# Side-chain chemistry of a minibinder for tryptophan synthase alpha chain

This site on the tryptophan synthase alpha chain from Bacteroidota poses a mixed chemical problem. Its strands present aliphatic and aromatic side chains, while the adjoining loops carry hydroxyls and charges of both signs. A binder has to cover the nonpolar surface without leaving buried polar groups unpaired.

Target sequence: MNKIKRLFINKKKNILNIYFTAGYPSIDSMPLILKRLQNLNIDIVEIGIPYSDPLADGNIIQKSNTKSLKNGMNISVLFYKLKKVKKYINIPIILMGYYNQFIKYGEIKFLEDCIESGVSGLILPDLPPRIYLNKYKKIFKKSKLAFIVLITPQTSLKRLKRLSSITDYFLYIVSSNSTTGTKNNINLSFLERIKEINVPKLIGFGICDKKSLNIAFKYAEGAIIGSAFIKAIKKSYLEKSIEKFIKYIIK

Starting 67-residue binder: SLKKRVLEYMEEQKAKGEISNNELADAVAKEFKGDPDDDDNYWILMLVYILLKKFGSYRAAVRFLQQ

The predicted pose of the binder on its target:
Amino acid sequence: MNKIKRLFINKKKNILNIYFTAGYPSIDSMPLILKRLQNLNIDIVEIGIPYSDPLADGNIIQKSNTKSLKNGMNISVLFYKLKKVKKYINIPIILMGYYNQFIKYGEIKFLEDCIESGVSGLILPDLPPRIYLNKYKKIFKKSKLAFIVLITPQTSLKRLKRLSSITDYFLYIVSSNSTTGTKNNINLSFLERIKEINVPKLIGFGICDKKSLNIAFKYAEGAIIGSAFIKAIKKSYLEKSIEKFIKYIIK
Amino acid sequence: SLKKRVLEYMEEQKAKGEISNNELADAVAKEFKGDPDDDDNYWILMLVYILLKKFGSYRAAVRFLQQ
């Protein structure tokens, strides 16, 4: 049984998904972060495959990608390290990457390495759901790998209903990164609109404290924390910084 | 094409002065009506939004729009 499926059978609300970049802050960090997040009872881990971008104008997630690449991370190293800890890791793992990375690595080889590594699902933001349905759905189903569909605050209710029939297990809501909390008020009309969708939703927006986490839980079955986690973890005291952040955000 | 128009708009916004990728994502969404009726146009705008907003990657957005 797919681990994401098992999660949603056993837990209906307050699902917490932590996003981080493979190979950040160091090449060996990913297995350590996974083990620590599992021990802190995090529900899902989303792992970003680092993407090459020579412009240094990005946010903390982009900076973590750049550092990860300098540390020597790539897709092959990612799968190698996951395979080595597979027997210790039971938390659902979702990989976030790009469609061209998936194709360049070899589509079949990528999916086989996902299965062998204990990966439960994929997010490919640049793979349109129409192409997924026509070309990849059959092999994803055979492989028991989830395909997670993304939506944004601009997505209409009509389109939300159609995308709900395509996504596996939940819809991933990408929203604005928070700046100061007062100016980046969550788009409440959008949040009310998604309540009409029966498929579980996880909201990824500038969640940085308990208040913003509780708002996400009010409107969705779960929350996705990325930038705030990446900012909080420190190479020199990695496990302690993870514990401190998670206890801070959930208290 | 929409890709051409979005790319030109983004280049114009960058040329006007310092604009963050977060601000640029919102500007593009506002300028081009972020959920058009056409599915391909929706996907173009959604992907640009994600690449600029979540990943903060202007070059990834440009590469996509140049395809």

All structures here are predicted, and the gains and losses in binding are a model's assessment of them, not measurements. Each variant is built on and compared with the current lead, the best design so far.

## Helix 3 across the strands and loops

I50->K with F55->L gives a predicted loss. In the starting design, binder I50 rests against target L150 and V174, and binder F55 against target I61 and M96. The variant cannot be placed reliably, so its contacts are unknown. A charge among aliphatic side chains is a plausible cost, but so is removing the aromatic ring.

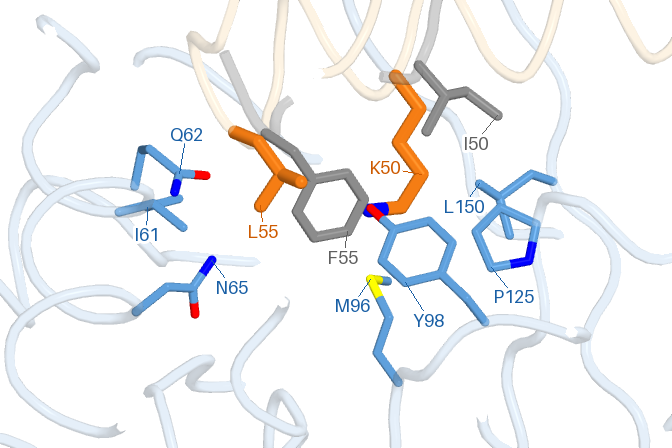
Binder changes I50->K and F55->L near target I61, M96 and L150, with old side chains gray, new ones orange and target residues blue. Only one of the repeated predictions is pictured each time, with dashes for its possible hydrogen bonds; the text counts only contacts that most of the models share.

M46->E with K53->L is predicted to stabilize the complex, and this variant becomes the current lead. Binder M46 touches only target T152; glutamate keeps that contact, hydrogen-bonds to target T155 and forms a salt bridge with target R159. At binder position 53, leucine gives up lysine's hydrogen bond to target S176 but lies along V174, S175 and S176. Both changes look chemically well matched, and either could carry the gain.

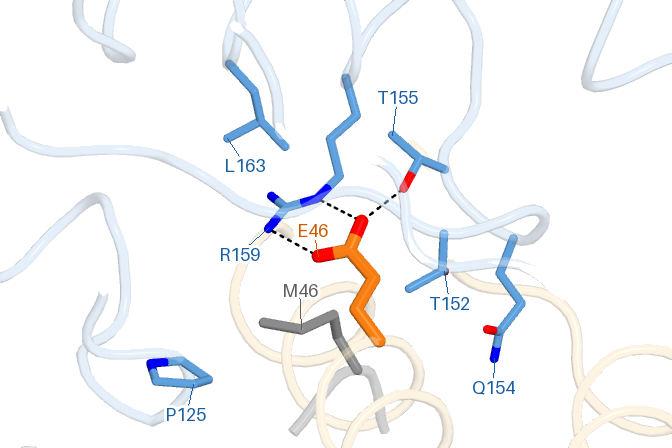
Binder M46->E beside target T152, T155 and R159.

## Around target Q154

A29->V with L45->F brings a large predicted loss. On helix 2, binder V29 touches target Q154 just as alanine does. The backbone of binder L45 hydrogen-bonds to the same glutamine, whereas F45 holds no lasting contact, and binder Y42 loses its packing against target Q154 and S156. The added bulk may disturb how the helices sit against this loop, though the contacts hardly explain so large a drop.

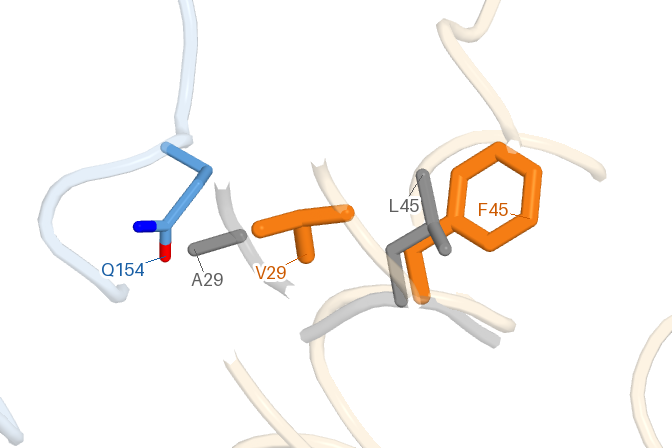
Binder A29->V and L45->F with target Q154.

## The start of helix 3 and the target's arginines

P36->L with W43->D leaves predicted binding about the same. Binder P36 trades a backbone hydrogen bond to target R162 for leucine packing against target Q154. Binder W43 covers target D126 and P128; aspartate keeps the P128 contact and pairs with target R130 and R159. Meanwhile, the salt bridge from binder D37 to target K158 disappears. The exchanges may cancel, and neither change is kept.

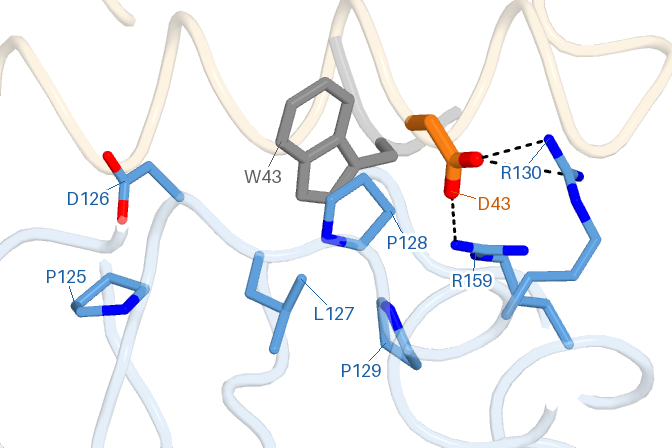
Binder W43->D near target P128, R130 and R159.

D40->E with W43->F yields a predicted gain, and both are carried forward. Binder D40 forms a salt bridge with target R130, while E40 finds no regular partner. Binder F43, although smaller than tryptophan, spreads its contact across target D126, L127, P128 and P129. A better fit of the ring to this loop is the likelier explanation, but the two changes are not separated.

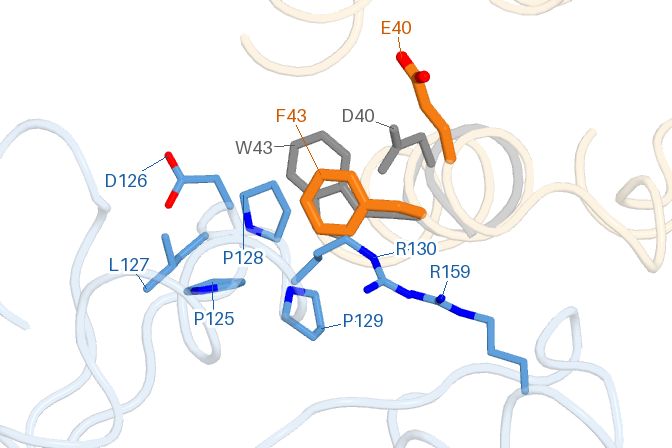
Binder D40->E and W43->F beside target D126 through R130.

F43->W with E46->Q is predicted to destabilize the complex. Tryptophan retains the phenylalanine's contacts and adds target P125, although binder L47 loses its hold there. Binder Q46 still touches target T152, but a hydrogen bond to the target L150 backbone replaces the links to T155 and R159. The missing negative charge probably matters, and the larger ring may also contribute.

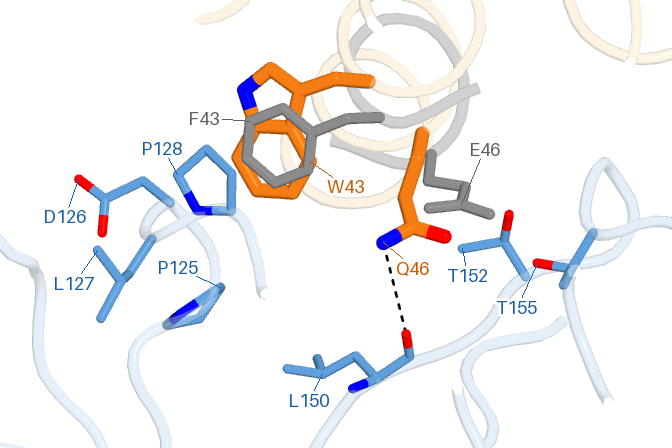
Binder F43->W and E46->Q with target P125, P128, L150 and T155.

## The middle of helix 3

Y49->T with I50->T makes no clear difference to predicted binding, so the current lead stands. Binder Y49 spans target T152 through Q154, V174 and S175, and hydrogen-bonds to the S176 backbone. Threonine reaches only T152 and Q154, with a hydrogen bond to the latter. Binder T50 keeps isoleucine's contact with target L150 and exchanges T152 and V174 for P125. New interactions, including a hydrogen bond from binder D26 to target S178, may offset the lost packing.

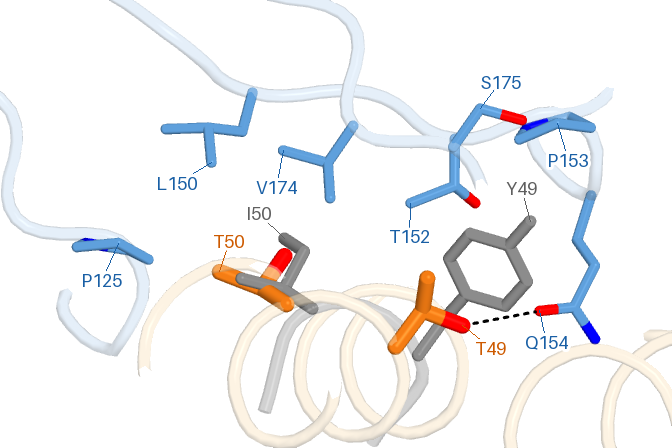
Binder Y49->T and I50->T among target L150, T152, Q154 and V174.

## The flanks of helix 3

G56->S with R63->D is also predicted to be neutral and is not retained. In the loop after helix 3, binder G56 makes a backbone hydrogen bond to target Q62, while serine leans on target N59. On helix 4, binder R63 pairs with target D53, and aspartate loses touch with the target. That salt bridge therefore appears dispensable here.

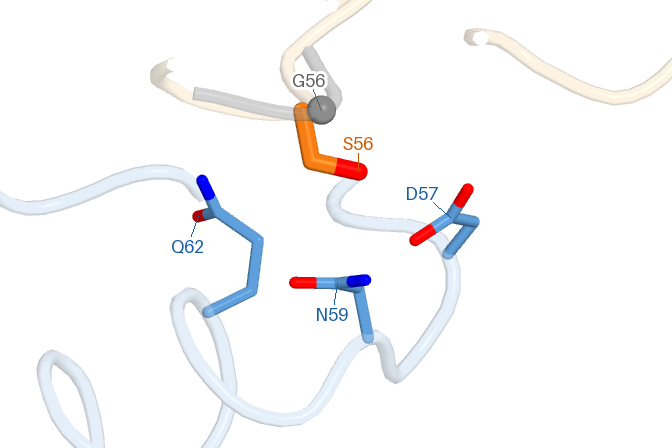
Binder G56->S near target D57, N59 and Q62.

D39->W with G56->Y produces a predicted loss. Binder D39 bridges target R159 and R162; tryptophan instead lies against target P129, R130, R162 and I166. Binder Y56, like the serine before it, swaps the bond to target Q62 for contact with N59. Since that swap is tolerated in the previous variant, the lost charge pairing is the stronger suspect, though tyrosine's bulk could add to the cost.

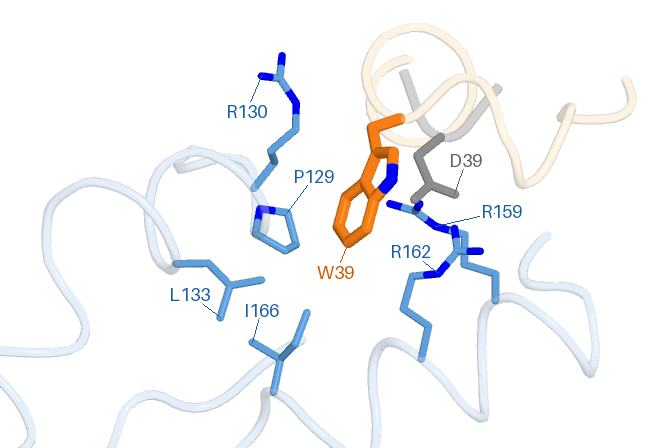
Binder D39->W among target P129, R159, R162 and I166.

## Helix 3 from target T152 to Y172 and S176

E46->K with Y49->L is predicted to destabilize the complex severely. Binder K46 loses glutamate's contacts with target T152, T155 and R159, bonding instead to the L150 backbone. Binder L49 retains only target T152 from tyrosine's broad footprint, and the whole binder shifts. Because a smaller residue at position 49 is tolerated in the threonine variant, a positive charge near target R159 is the more likely cause.

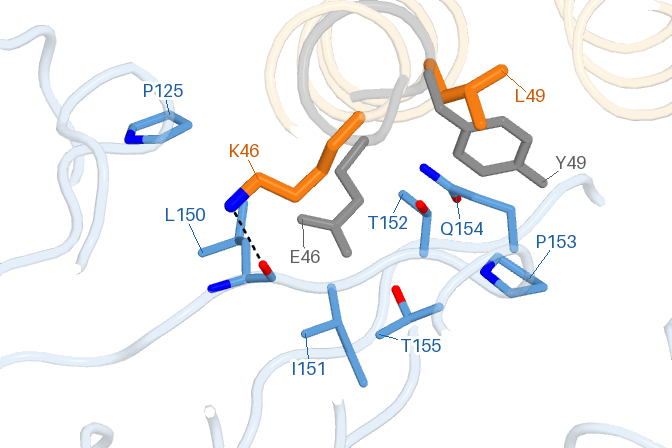
Binder E46->K and Y49->L along target L150 through T155.

Y49->Q with K54->T results in a predicted loss. Binder Q49 touches only target Q154. In the current lead, binder K54 extends along target M96 and Y172, hydrogen-bonds to Y172 and forms a salt bridge with the target's own E46. Threonine is short and uncharged, and meets target Q62, Y98 and F205 instead. Losing lysine's reach and charge may explain the result, along with the reduced packing at position 49.

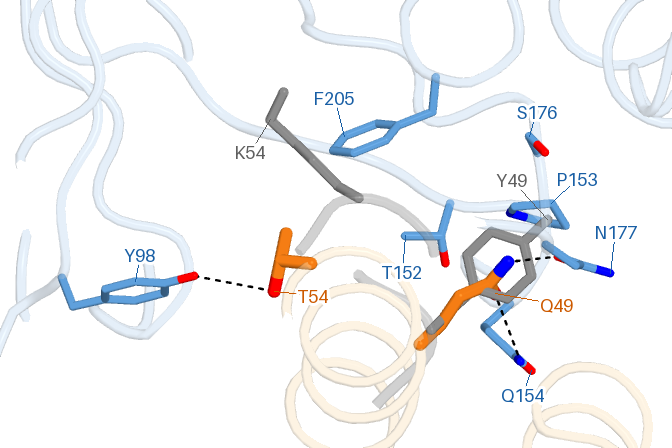
Binder Y49->Q and K54->T with target Y98, Q154 and F205.

L51->R with L53->Y causes a large predicted loss. Binder L51 sits against target Y98, which arginine abandons for a salt bridge with target D126. Binder Y53 keeps leucine's contacts with target V174 through S176 and adds a hydrogen bond to the S175 backbone, while binder I50 slips off V174. The contacts alone do not account for the size of the loss. Partly burying a charge or accommodating a large ring may cost more than the new polar bonds return.

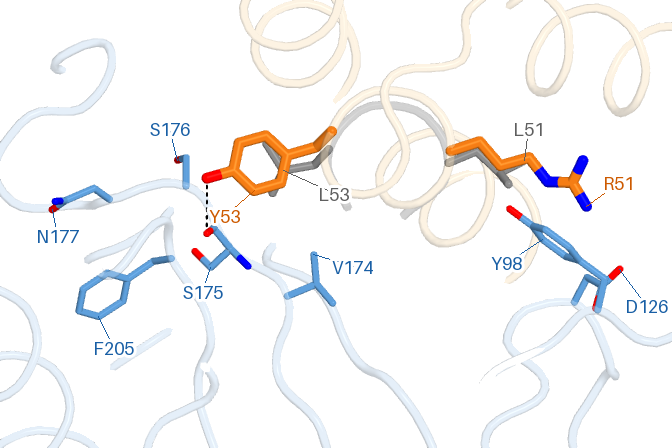
Binder L51->R and L53->Y near target Y98, D126 and S175.

## Helices 2 and 4

With A29->I and A60->I, predicted stability is essentially unchanged, and neither is kept. Binder I29 preserves alanine's contact with target Q154 and adds a backbone hydrogen bond. Binder I60 reaches target Y51 and Y98, where alanine has no consistent contact. In exchange, binder L45 and Y49 lose interactions with target Q154, and binder R63 loses its salt bridge. Tolerance of isoleucine at position 29 suggests that L45->F, more than A29->V, lies behind their joint loss.

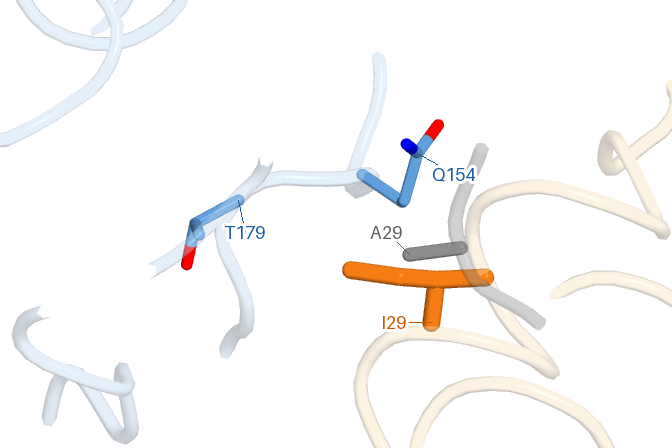
Binder A29->I with target Q154 and T179.

## Near target V174 and R159

P36->W with K54->R gives neither a predicted gain nor a loss, leaving the current lead in place. Binder P36 only grazes target K158, and tryptophan settles on no partner. Binder R54 keeps the hydrogen bond to target Y172 and packs against V174, but loses lysine's contact with M96 and its salt bridge to target E46. A long, basic side chain that reaches Y172 may matter more than that particular ion pair.

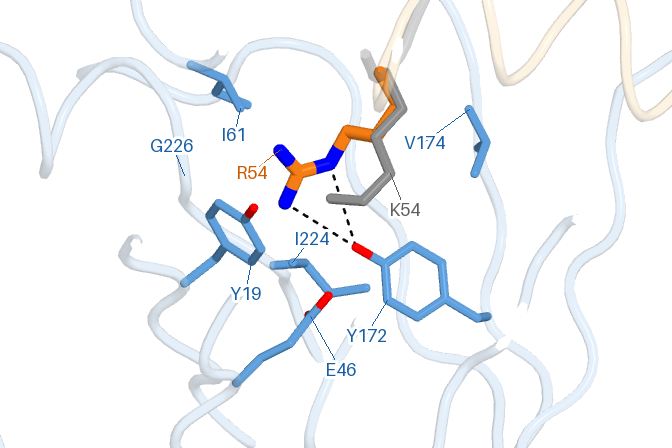
Binder K54->R among target Y19, E46, Y172 and V174.

Y42->L with L53->V is predicted to stabilize the complex, and both changes are kept. Binder Y42 lies across target Q154, T155, S156 and R159, while leucine touches only R159. Binder V53 retains target V174 and S176 but releases S175. Elsewhere, binder N22 meets target S176, the binder P36 backbone bonds to target S156, and binder D37 packs against target K158. The smaller side chains may let neighboring parts of the binder settle closer.

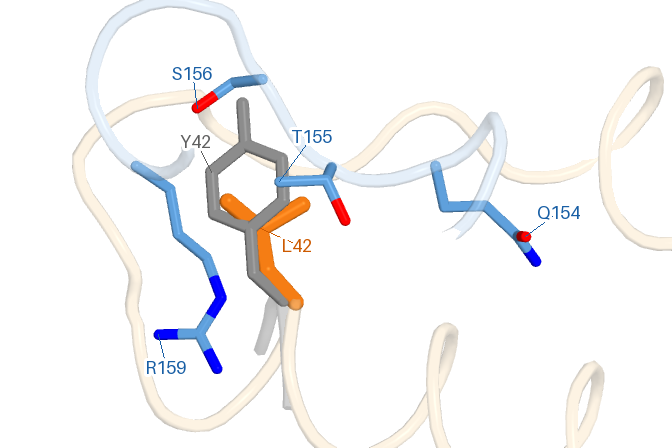
Binder Y42->L beside target Q154, T155, S156 and R159.

## The whole interface

This last variant is the best overall, with a large predicted gain over the start. It differs from the starting binder by D40->E, Y42->L, W43->F, M46->E and K53->V.

Final sequence: SLKKRVLEYMEEQKAKGEISNNELADAVAKEFKGDPDDDENLFILELVYILLVKFGSYRAAVRFLQQ

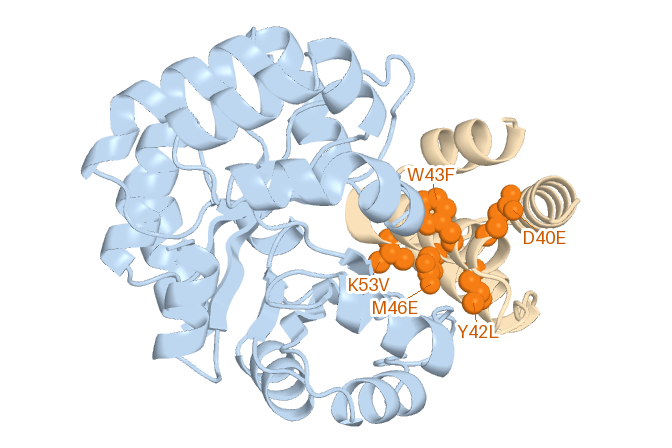
The final complex, with the target pale blue, the binder pale orange and side chains that differ from the start as orange spheres.

The predictions favor an interface carried by helix 3, with acidic residues toward its start. Binder D39 pairs with target R159 and R162, and binder E46 with target R159 and T155. Between them, the favored design puts leucine at position 42 and phenylalanine at 43, the ring covering target D126 through P129.

Farther along, the preference is mostly nonpolar: binder L47, I50, L51 and F55 cover the surface around target M96, Y98, P125, L150 and V174. Binder position 53 suits a compact aliphatic residue, and position 54 a long basic one that reaches target Y172. Binder Y49 makes broad contact, though threonines at 49 and 50 together are tolerated, as are the changes tried at 36, 60 and 63.

Because the changes come in pairs, the cautions are inferences. The predictions argue against removing the binder's acids at 39 and 46, placing positive charge at 46, 50 or 51, shortening 54, or putting aromatic rings at 45 and 53. Extra salt bridges or larger side chains do not reliably bring a predicted gain, so each is best judged by what it displaces.